Designing a minibinder against a RepL domain

The surface this binder covers combines an exposed strand edge with a neighbouring hydrophobic patch formed largely by helices. It belongs to a plasmid replication protein RepL domain-containing protein from Bacillota, and the sequence shown may be a single domain. The 63-residue binder starts with its first helix on the patch and its second strand along the edge. All structures and binding effects here come from computer prediction, not from experiments.

Target: MNGEITEETTSVSFNYGKEPDYIKVYLDNIVVLAEIQGWISKVLYELIKGVTYANKGQFIIINSGYKRIVAENLGIKQQSVTNAVNQLTKKNILIKKETGVFLLNPQFFGRGEWKDISKIRYEVELSADGKVMRLKDTN

Starting binder: MDLAEVFSKFAKIMKTGKSHKEKLIDASKAAEELSKKFNVEEPVIDRDGELILPIGLNPLPNQ

Here is the predicted structure of the unmutated complex.
């Protein structure tokens, strides 16, 4: 049956991670991202610059100090940053794990290798079915 | 980079009734336009149809 395994010619540029940091945005779900108000998307961009790689859990620590820095960078109030985080969480773009710790939902974004991103996706899906969610490699 | 503009541009493409192949072609053109407009490292559409965006360093709360 399997005469030859045809490899995908997906070069996918190896992460171009030779130099600058990149993040994947999954086009299948981008319509949800487009519904975000423009000022909230500016907050989102600041936050994703601080996301860990998927092999470290793809999470963002959003404490009061970080909110203050983001607010200053954008020229907005710190409460507005909190409000944006809440709205991003309501849209399931951020998934709150505990106080100040958020998973950047791998259905929308991926930072790192697909093997690590897909593992997080699987773990999130299991949690959505009412199971306890765990972030592997958070340590 | 203005993520609202990025999201809007690609969302319009993905909302069309075009085939997946046609959407990827349109998305690749859009990525090139945005790269020029923002004067940053070029966003690209990979062969799996995923948008790859540059992110820069910002102060992190790792004090």
């Amino acid at each position: 049956m399997n005469g030859e395994i045809t490899e995908e010619t997906t070069s996918v540029s190896f992460n171009y991670g030779k130099e600058p940091d990149y993040i994947k945005v999954y086009l299948d779900n981008i319509v949800v991202l487009a519904e975000i108000q423009g000022w909230i998307s500016k907050v989102l961009y600041e936050l994703i610059k601080g996301v860990t790689y998927a092999n470290k859990g793809q999470f963002i620590i959003i404490n009061s100090g970080y909110k203050r820095i983001v607010a200053e960078n954008l020229g907005i109030k710190q409460q507005s940053v909190t409000n944006a985080v809440n709205q991003l969480t309501k849209k399931n773009i951020l998934i709150k794990k505990e106080t100040g710790v958020f998973l950047l939902n791998p259905q929308f974004f991926g930072r790192g290798e697909w093997k690590d991103i897909s593992k997080i996706r699987y773990e999130v899906e299991l949690s959505a079915d009412g199971k306890v969610m765990r972030l592997k490699d958070t340590n | 980079m203005d993520l609202a503009e990025v999201f809007s541009k690609f969302a319009k493409i993905m909302k069309t009734g075009k085939s997946h192949k046609e959407k990827l072609i349109d998305a690749s053109k859009a990525a090139e336009e945005l790269s020029k407009k923002f004067n940053v490292e070029e966003p690209v559409i990979d062969r799996d149809g995923e948008l790859i965006l540059p992110i820069g360093l910002n102060p992190l709360p790792n004090q």

Each trial mutates the baseline, the best design so far. Residues belong to the binder unless marked as the target's.

Trial 1. Does the variant with I to E at position 55 and P to V at position 59 retain less affinity than the baseline? Prediction: yes, it retains less. I55, on the second strand, pairs with the backbone of target D21 and nestles among target Y22, I23 and I48. E55 makes no lasting contact, probably because a charge suits this greasy site poorly. Loop residue V59 only grazes target I23, and the binder shifts.

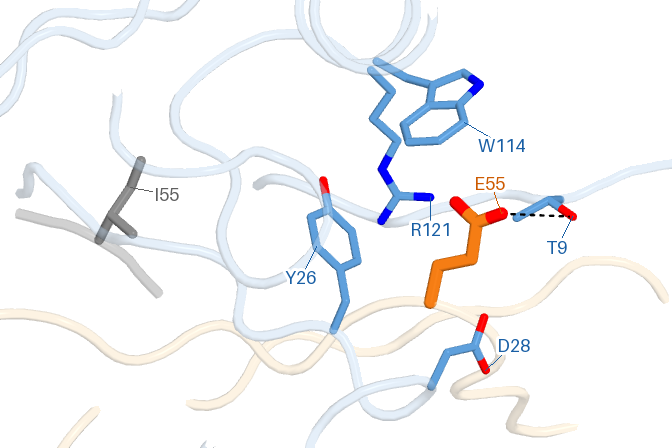
I to E at position 55, with the old binder overlaid on the new pose, shows the old side chain in gray, the new in orange and target Y26, D28, W114 and R121 in blue. Each close-up shows one of several predicted models, with close polar atoms joined by dashes; a bond that most other predictions lack is treated as absent in the text.

Trial 2. With M to L at position 14 and E to M at position 41, would the binder lose grip? Prediction: yes, its grip would loosen. M14, in the first helix, rests on target L27 and I30, while loop residue E41 has no stable partner on the target. The variant cannot be placed reliably, so contacts offer no explanation.

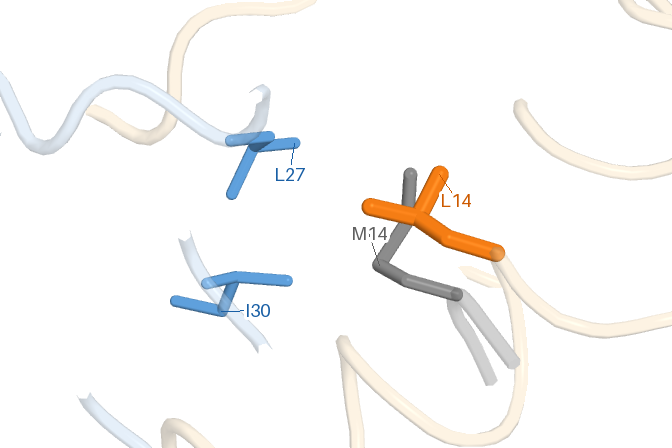
M to L at position 14 is shown with target L27 and I30.

Trial 3. How do V to I at position 40 and N to K at position 58 affect complex formation? Prediction: it is favoured, and both mutations enter the baseline. Loop position 40 stays off the interface. N58, also in a loop, merely brushes target K49, whereas K58 forms a salt bridge and a backbone hydrogen bond with target E19. The binder shifts, pairing G56 with target D21 and laying L60 on target Y16 and G17. Lysine plausibly suits this acidic stretch, though neither mutation is tested alone.

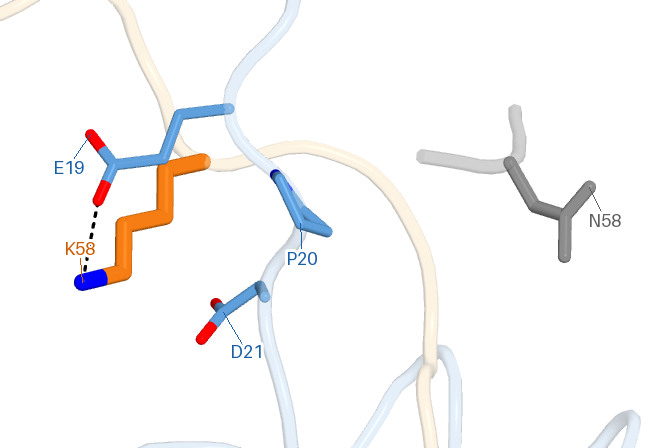
N to K at position 58 is shown with target E19, P20 and D21, the old binder overlaid on the new pose.

Trial 4. Do K to Q at position 15 and E to K at position 50 leave less affinity? Prediction: yes, far less. Helix position 15 touches target V31 either way. On the second strand, K50 loses the hydrogen bond from E50 to the backbone of target L27 and lies against target K24, whose salt bridge with D46 breaks. Repulsion between the lysines may contribute.

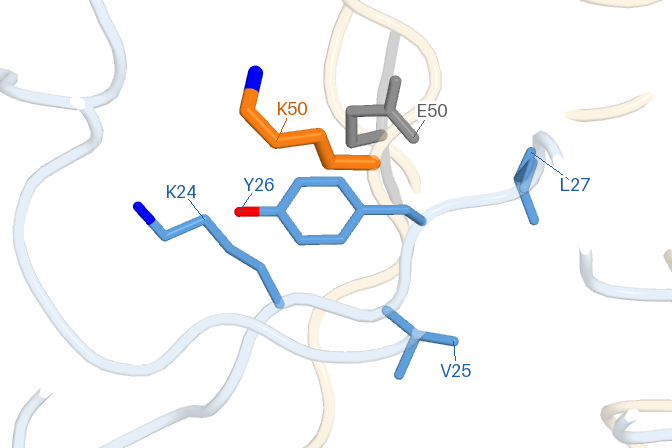
E to K at position 50 is shown with target K24, V25, Y26 and L27.

Trial 5. Would F to I at position 10, with K to Q at position 15, cost the binder grip? Prediction: yes, its grip would loosen. F10 reaches from the helix to target L27 and I30, but the smaller I10 meets only the latter. Q15 still touches target V31. Thinner packing is a possible cause, although glutamine could share the blame.

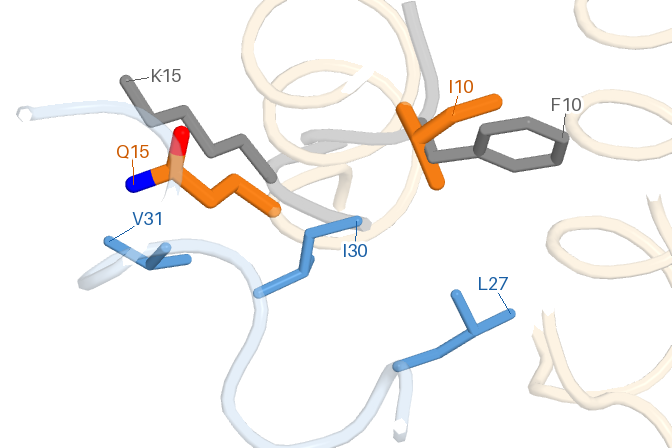
F to I at position 10 and K to Q at position 15 appear with target L27, I30 and V31.

Trial 6. What do L to Y at position 51 and L to F at position 60 do to complex formation? Prediction: it is disfavoured. Strand residue L51 pairs with target V25 and leans on target L27, whereas Y51 only skims the valine. F60 gives up the loop's contacts with target Y16 and G17. The binder shifts, perhaps to accommodate the rings.

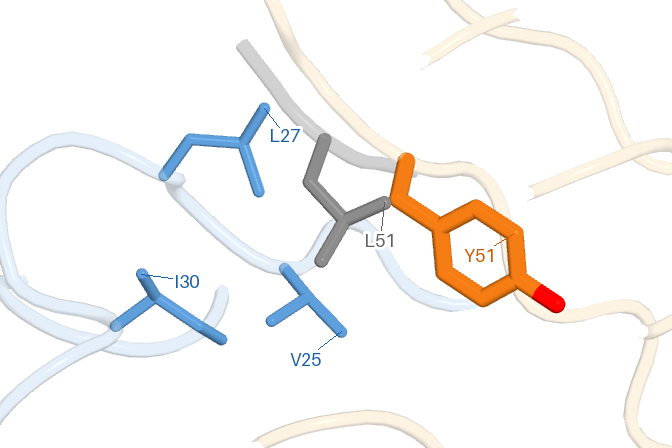
L to Y at position 51 is shown with target V25, L27 and I30.

Trial 7. Does the variant with D to N at position 46 and L to K at position 51 retain less affinity? Prediction: yes, it retains less. Neutral N46, on the first strand, loses the salt bridge to target K24, and K51 leaves target V25 and L27, hydrophobic neighbours unlikely to welcome a charge. The binder docks differently, and either mutation could be responsible.

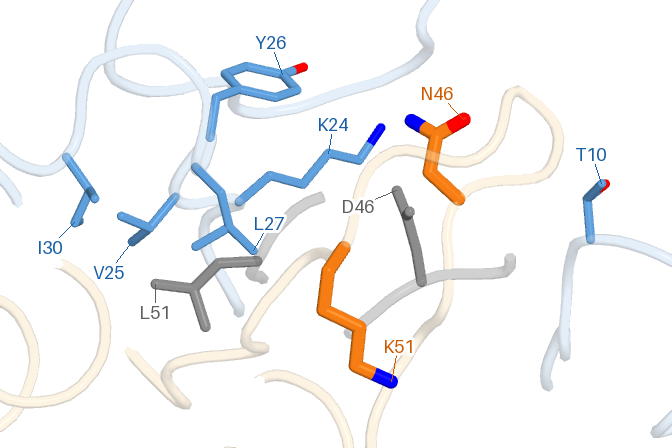
L to K at position 51 and D to N at position 46 appear with target K24, V25, Y26 and L27.

Trial 8. With L to I at position 51 and P to I at position 54, would the binder lose grip? Prediction: no, its grip would tighten greatly, and both mutations join the baseline. The strand pairing slides, so I51 bonds to the backbone of target L27 instead of target V25. Position 54 keeps target Y22 and trades a hydrogen bond to target Y45 for packing against target K24. E50 gains a salt bridge with target R121, despite nearing the like charge of target D28. Isoleucine favours strands and proline lacks a backbone NH, which may explain the new alignment.

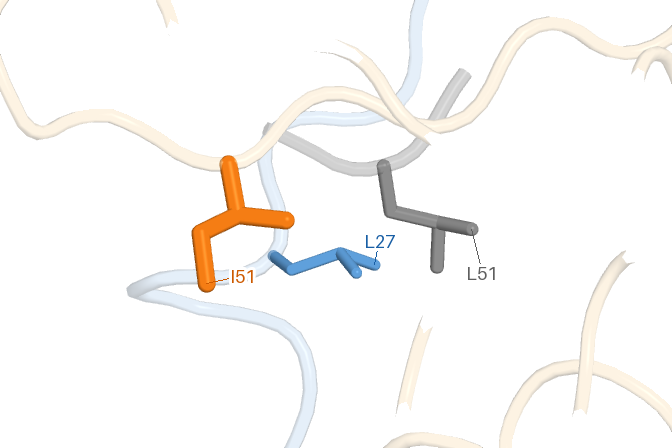
L to I at position 51 is shown with target L27, the old binder overlaid on the new pose.

Trial 9. How does complex formation respond to A to S at position 4 and E to K at position 50? Prediction: it is disfavoured. Helix position 4 keeps its backbone hydrogen bond to target S41. K50 forms a salt bridge with target D28 but abandons target R121 and Y26, apparently a poor exchange.

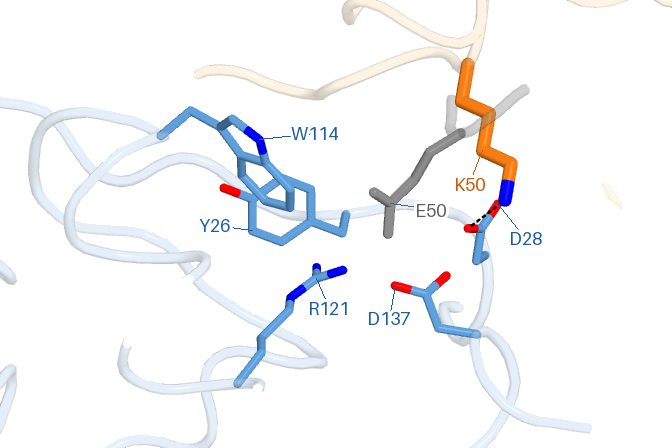
E to K at position 50 is shown with target Y26, D28, W114 and R121.

Trial 10. Do R to Q at position 47 and I to Y at position 51 leave less affinity? Prediction: yes, far less. R47, on the first strand, lies against target W114, a contact the shorter Q47 lacks. Y51 preserves the backbone bond and packing with target L27, while I54 loses target K24. Arginine often stacks well on tryptophan, so its removal may matter, but the tyrosine may also contribute.

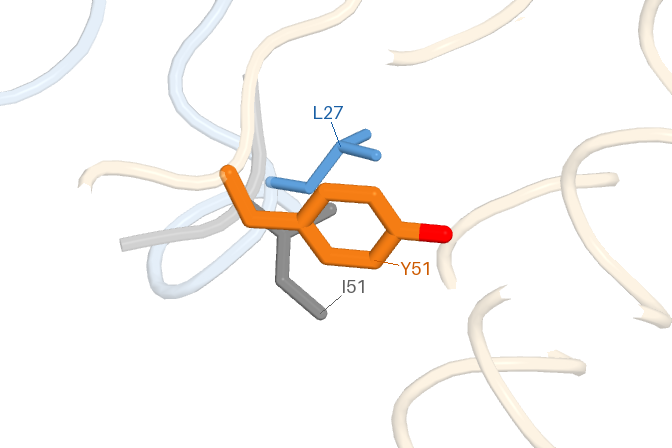
I to Y at position 51 is shown with target L27.

Trial 11. Would I to Y at position 55 and L to Q at position 60 cost the binder grip? Prediction: yes, its grip would loosen sharply. In this baseline I55 pairs with target I23 and packs against target V25 too, whereas Y55 touches only target Y22. Position 60 swaps packing on target K49 for a backbone bond to it. The binder shifts and E50 loses target R121, suggesting that the ring disturbs the strand's alignment.

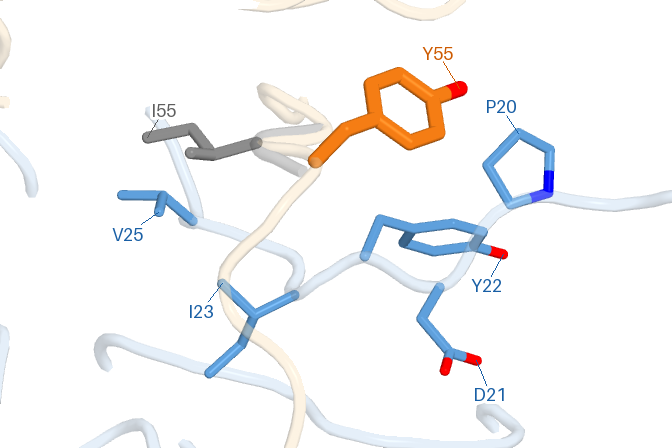
I to Y at position 55 is shown with target Y22, I23 and V25.

Trial 12. What do A to I at position 11 and L to A at position 60 do to complex formation? Prediction: it is disfavoured. In the helix, I11 keeps target I30 and V31 and adds target A34, which F7 loses. A60 no longer reaches target K49. Either crowding at the helix or lost loop packing could account for this.

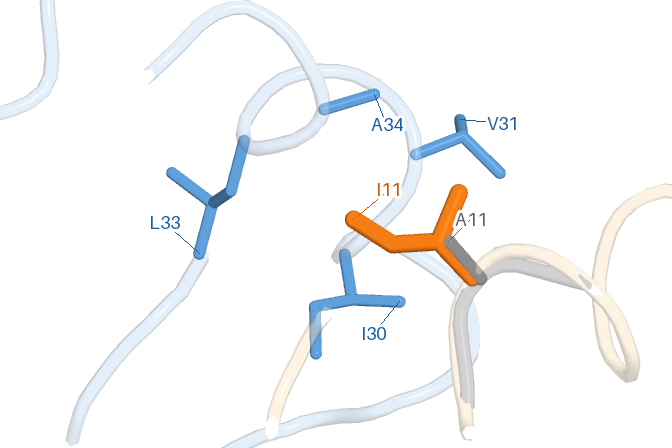
A to I at position 11 is shown with target I30, V31, L33 and A34.

Trial 13. Does the variant with F to M at position 10 and R to K at position 47 retain less affinity? Prediction: yes, it retains less. M10 touches target L27 as F10 does, but K47 lets go of target W114. Positive charge alone seems insufficient to hold that contact.

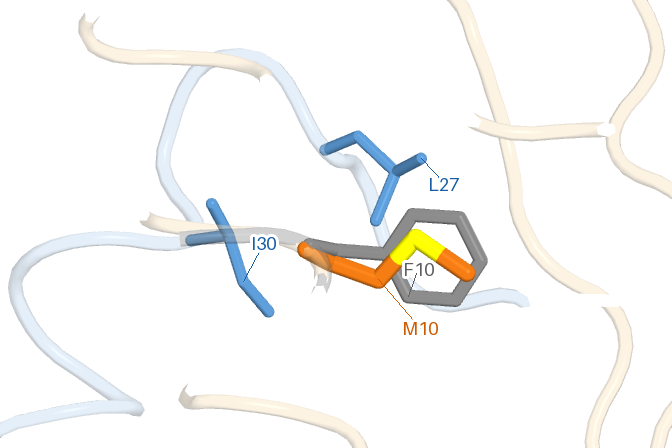
F to M at position 10 is shown with target L27 and I30.

Trial 14. With M to R at position 1 and Q to F at position 63, would the binder lose grip? Prediction: yes, its grip would loosen. At one end of the chain, R1 loses methionine's contact with target Y45, and at the other, position 63 stays unengaged. F7 also parts from target F109, so reduced hydrophobic packing is a plausible cause.

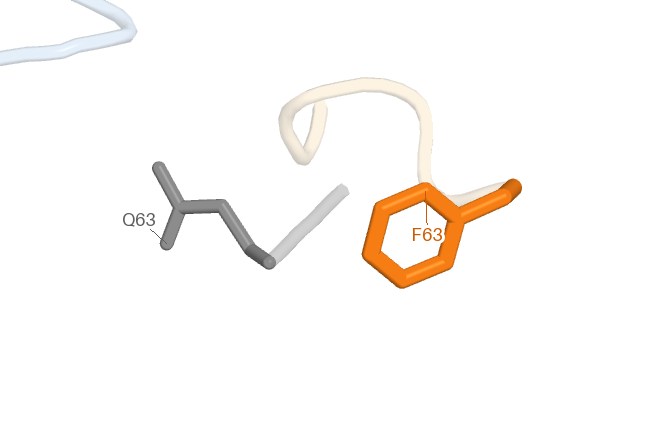
Q to F at position 63 is shown with the old binder overlaid on the new pose and no target residue near enough to draw.

Trial 15. How do R to I at position 47 and I to P at position 54 affect complex formation? Prediction: it is strongly disfavoured. I47 loses target W114, and P54 exchanges packing on target Y22 and K24 for a backbone bond to target Y45. I51 slips back to pair with target V25. This suggests that position 54 helps set the strand's alignment, though the two mutations' costs cannot be separated.

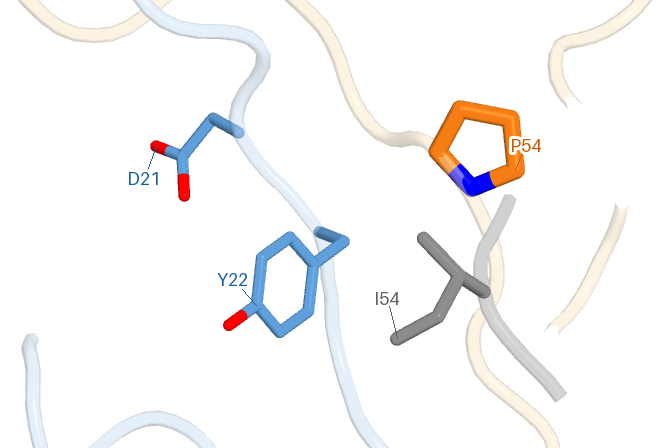
I to P at position 54 is shown with target D21 and Y22, the old binder overlaid on the new pose.

Trial 16. Do S to K at position 8 and R to K at position 47 leave less affinity? Prediction: yes, the variant retains less. K8 turns a glancing helix contact with target A34 into packing, but A11 loses target I30 and K47 again misses target W114. The new contact apparently fails to compensate.

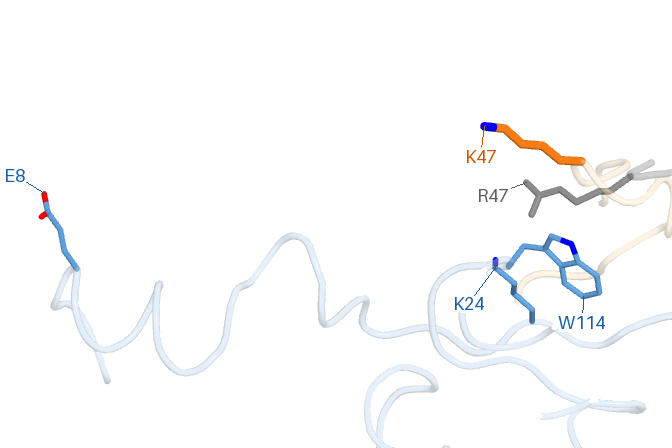
R to K at position 47 is shown with target E8, K24 and W114.

The best design comes from trial 8 and is predicted to bind far better than the start, with a confidently modelled interface. It carries V to I at position 40, L to I at position 51, P to I at position 54 and N to K at position 58.

Final binder: MDLAEVFSKFAKIMKTGKSHKEKLIDASKAAEELSKKFNIEEPVIDRDGEIILIIGLKPLPNQ

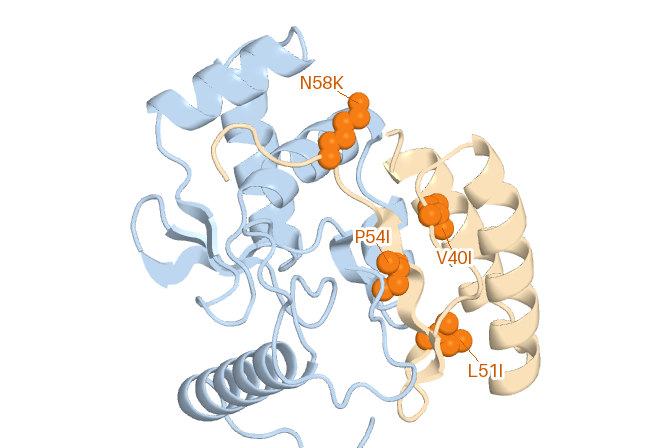
The final complex shows the target in pale blue and the binder in pale orange, with side chains that differ from the start as orange spheres.

For this target, the predictions favour a hydrophobic helix face beside a well-paired strand. On the helix, F7, F10, a small A11 and M14 cover the patch around target L27, I30 and A34, while M1 and L3 rest on target Y45. Along the strand and the following loop, I51, L53, I55 and L57 pair with target L27, V25, I23 and D21 respectively, and branched, hydrophobic I54 lies against target Y22 and K24. Arginine is preferred at position 47, against target W114, and glutamate at position 50, opposite target R121. K58 arrives with a predicted gain but has no steady contact in the final complex.

The predictions disfavour proline at position 54, tyrosine or the tested charges at positions 51 and 55, lysine at position 50 and replacement of R47 or L60. Because every mutation comes with a partner, these preferences are inferences, firmest where several trials agree.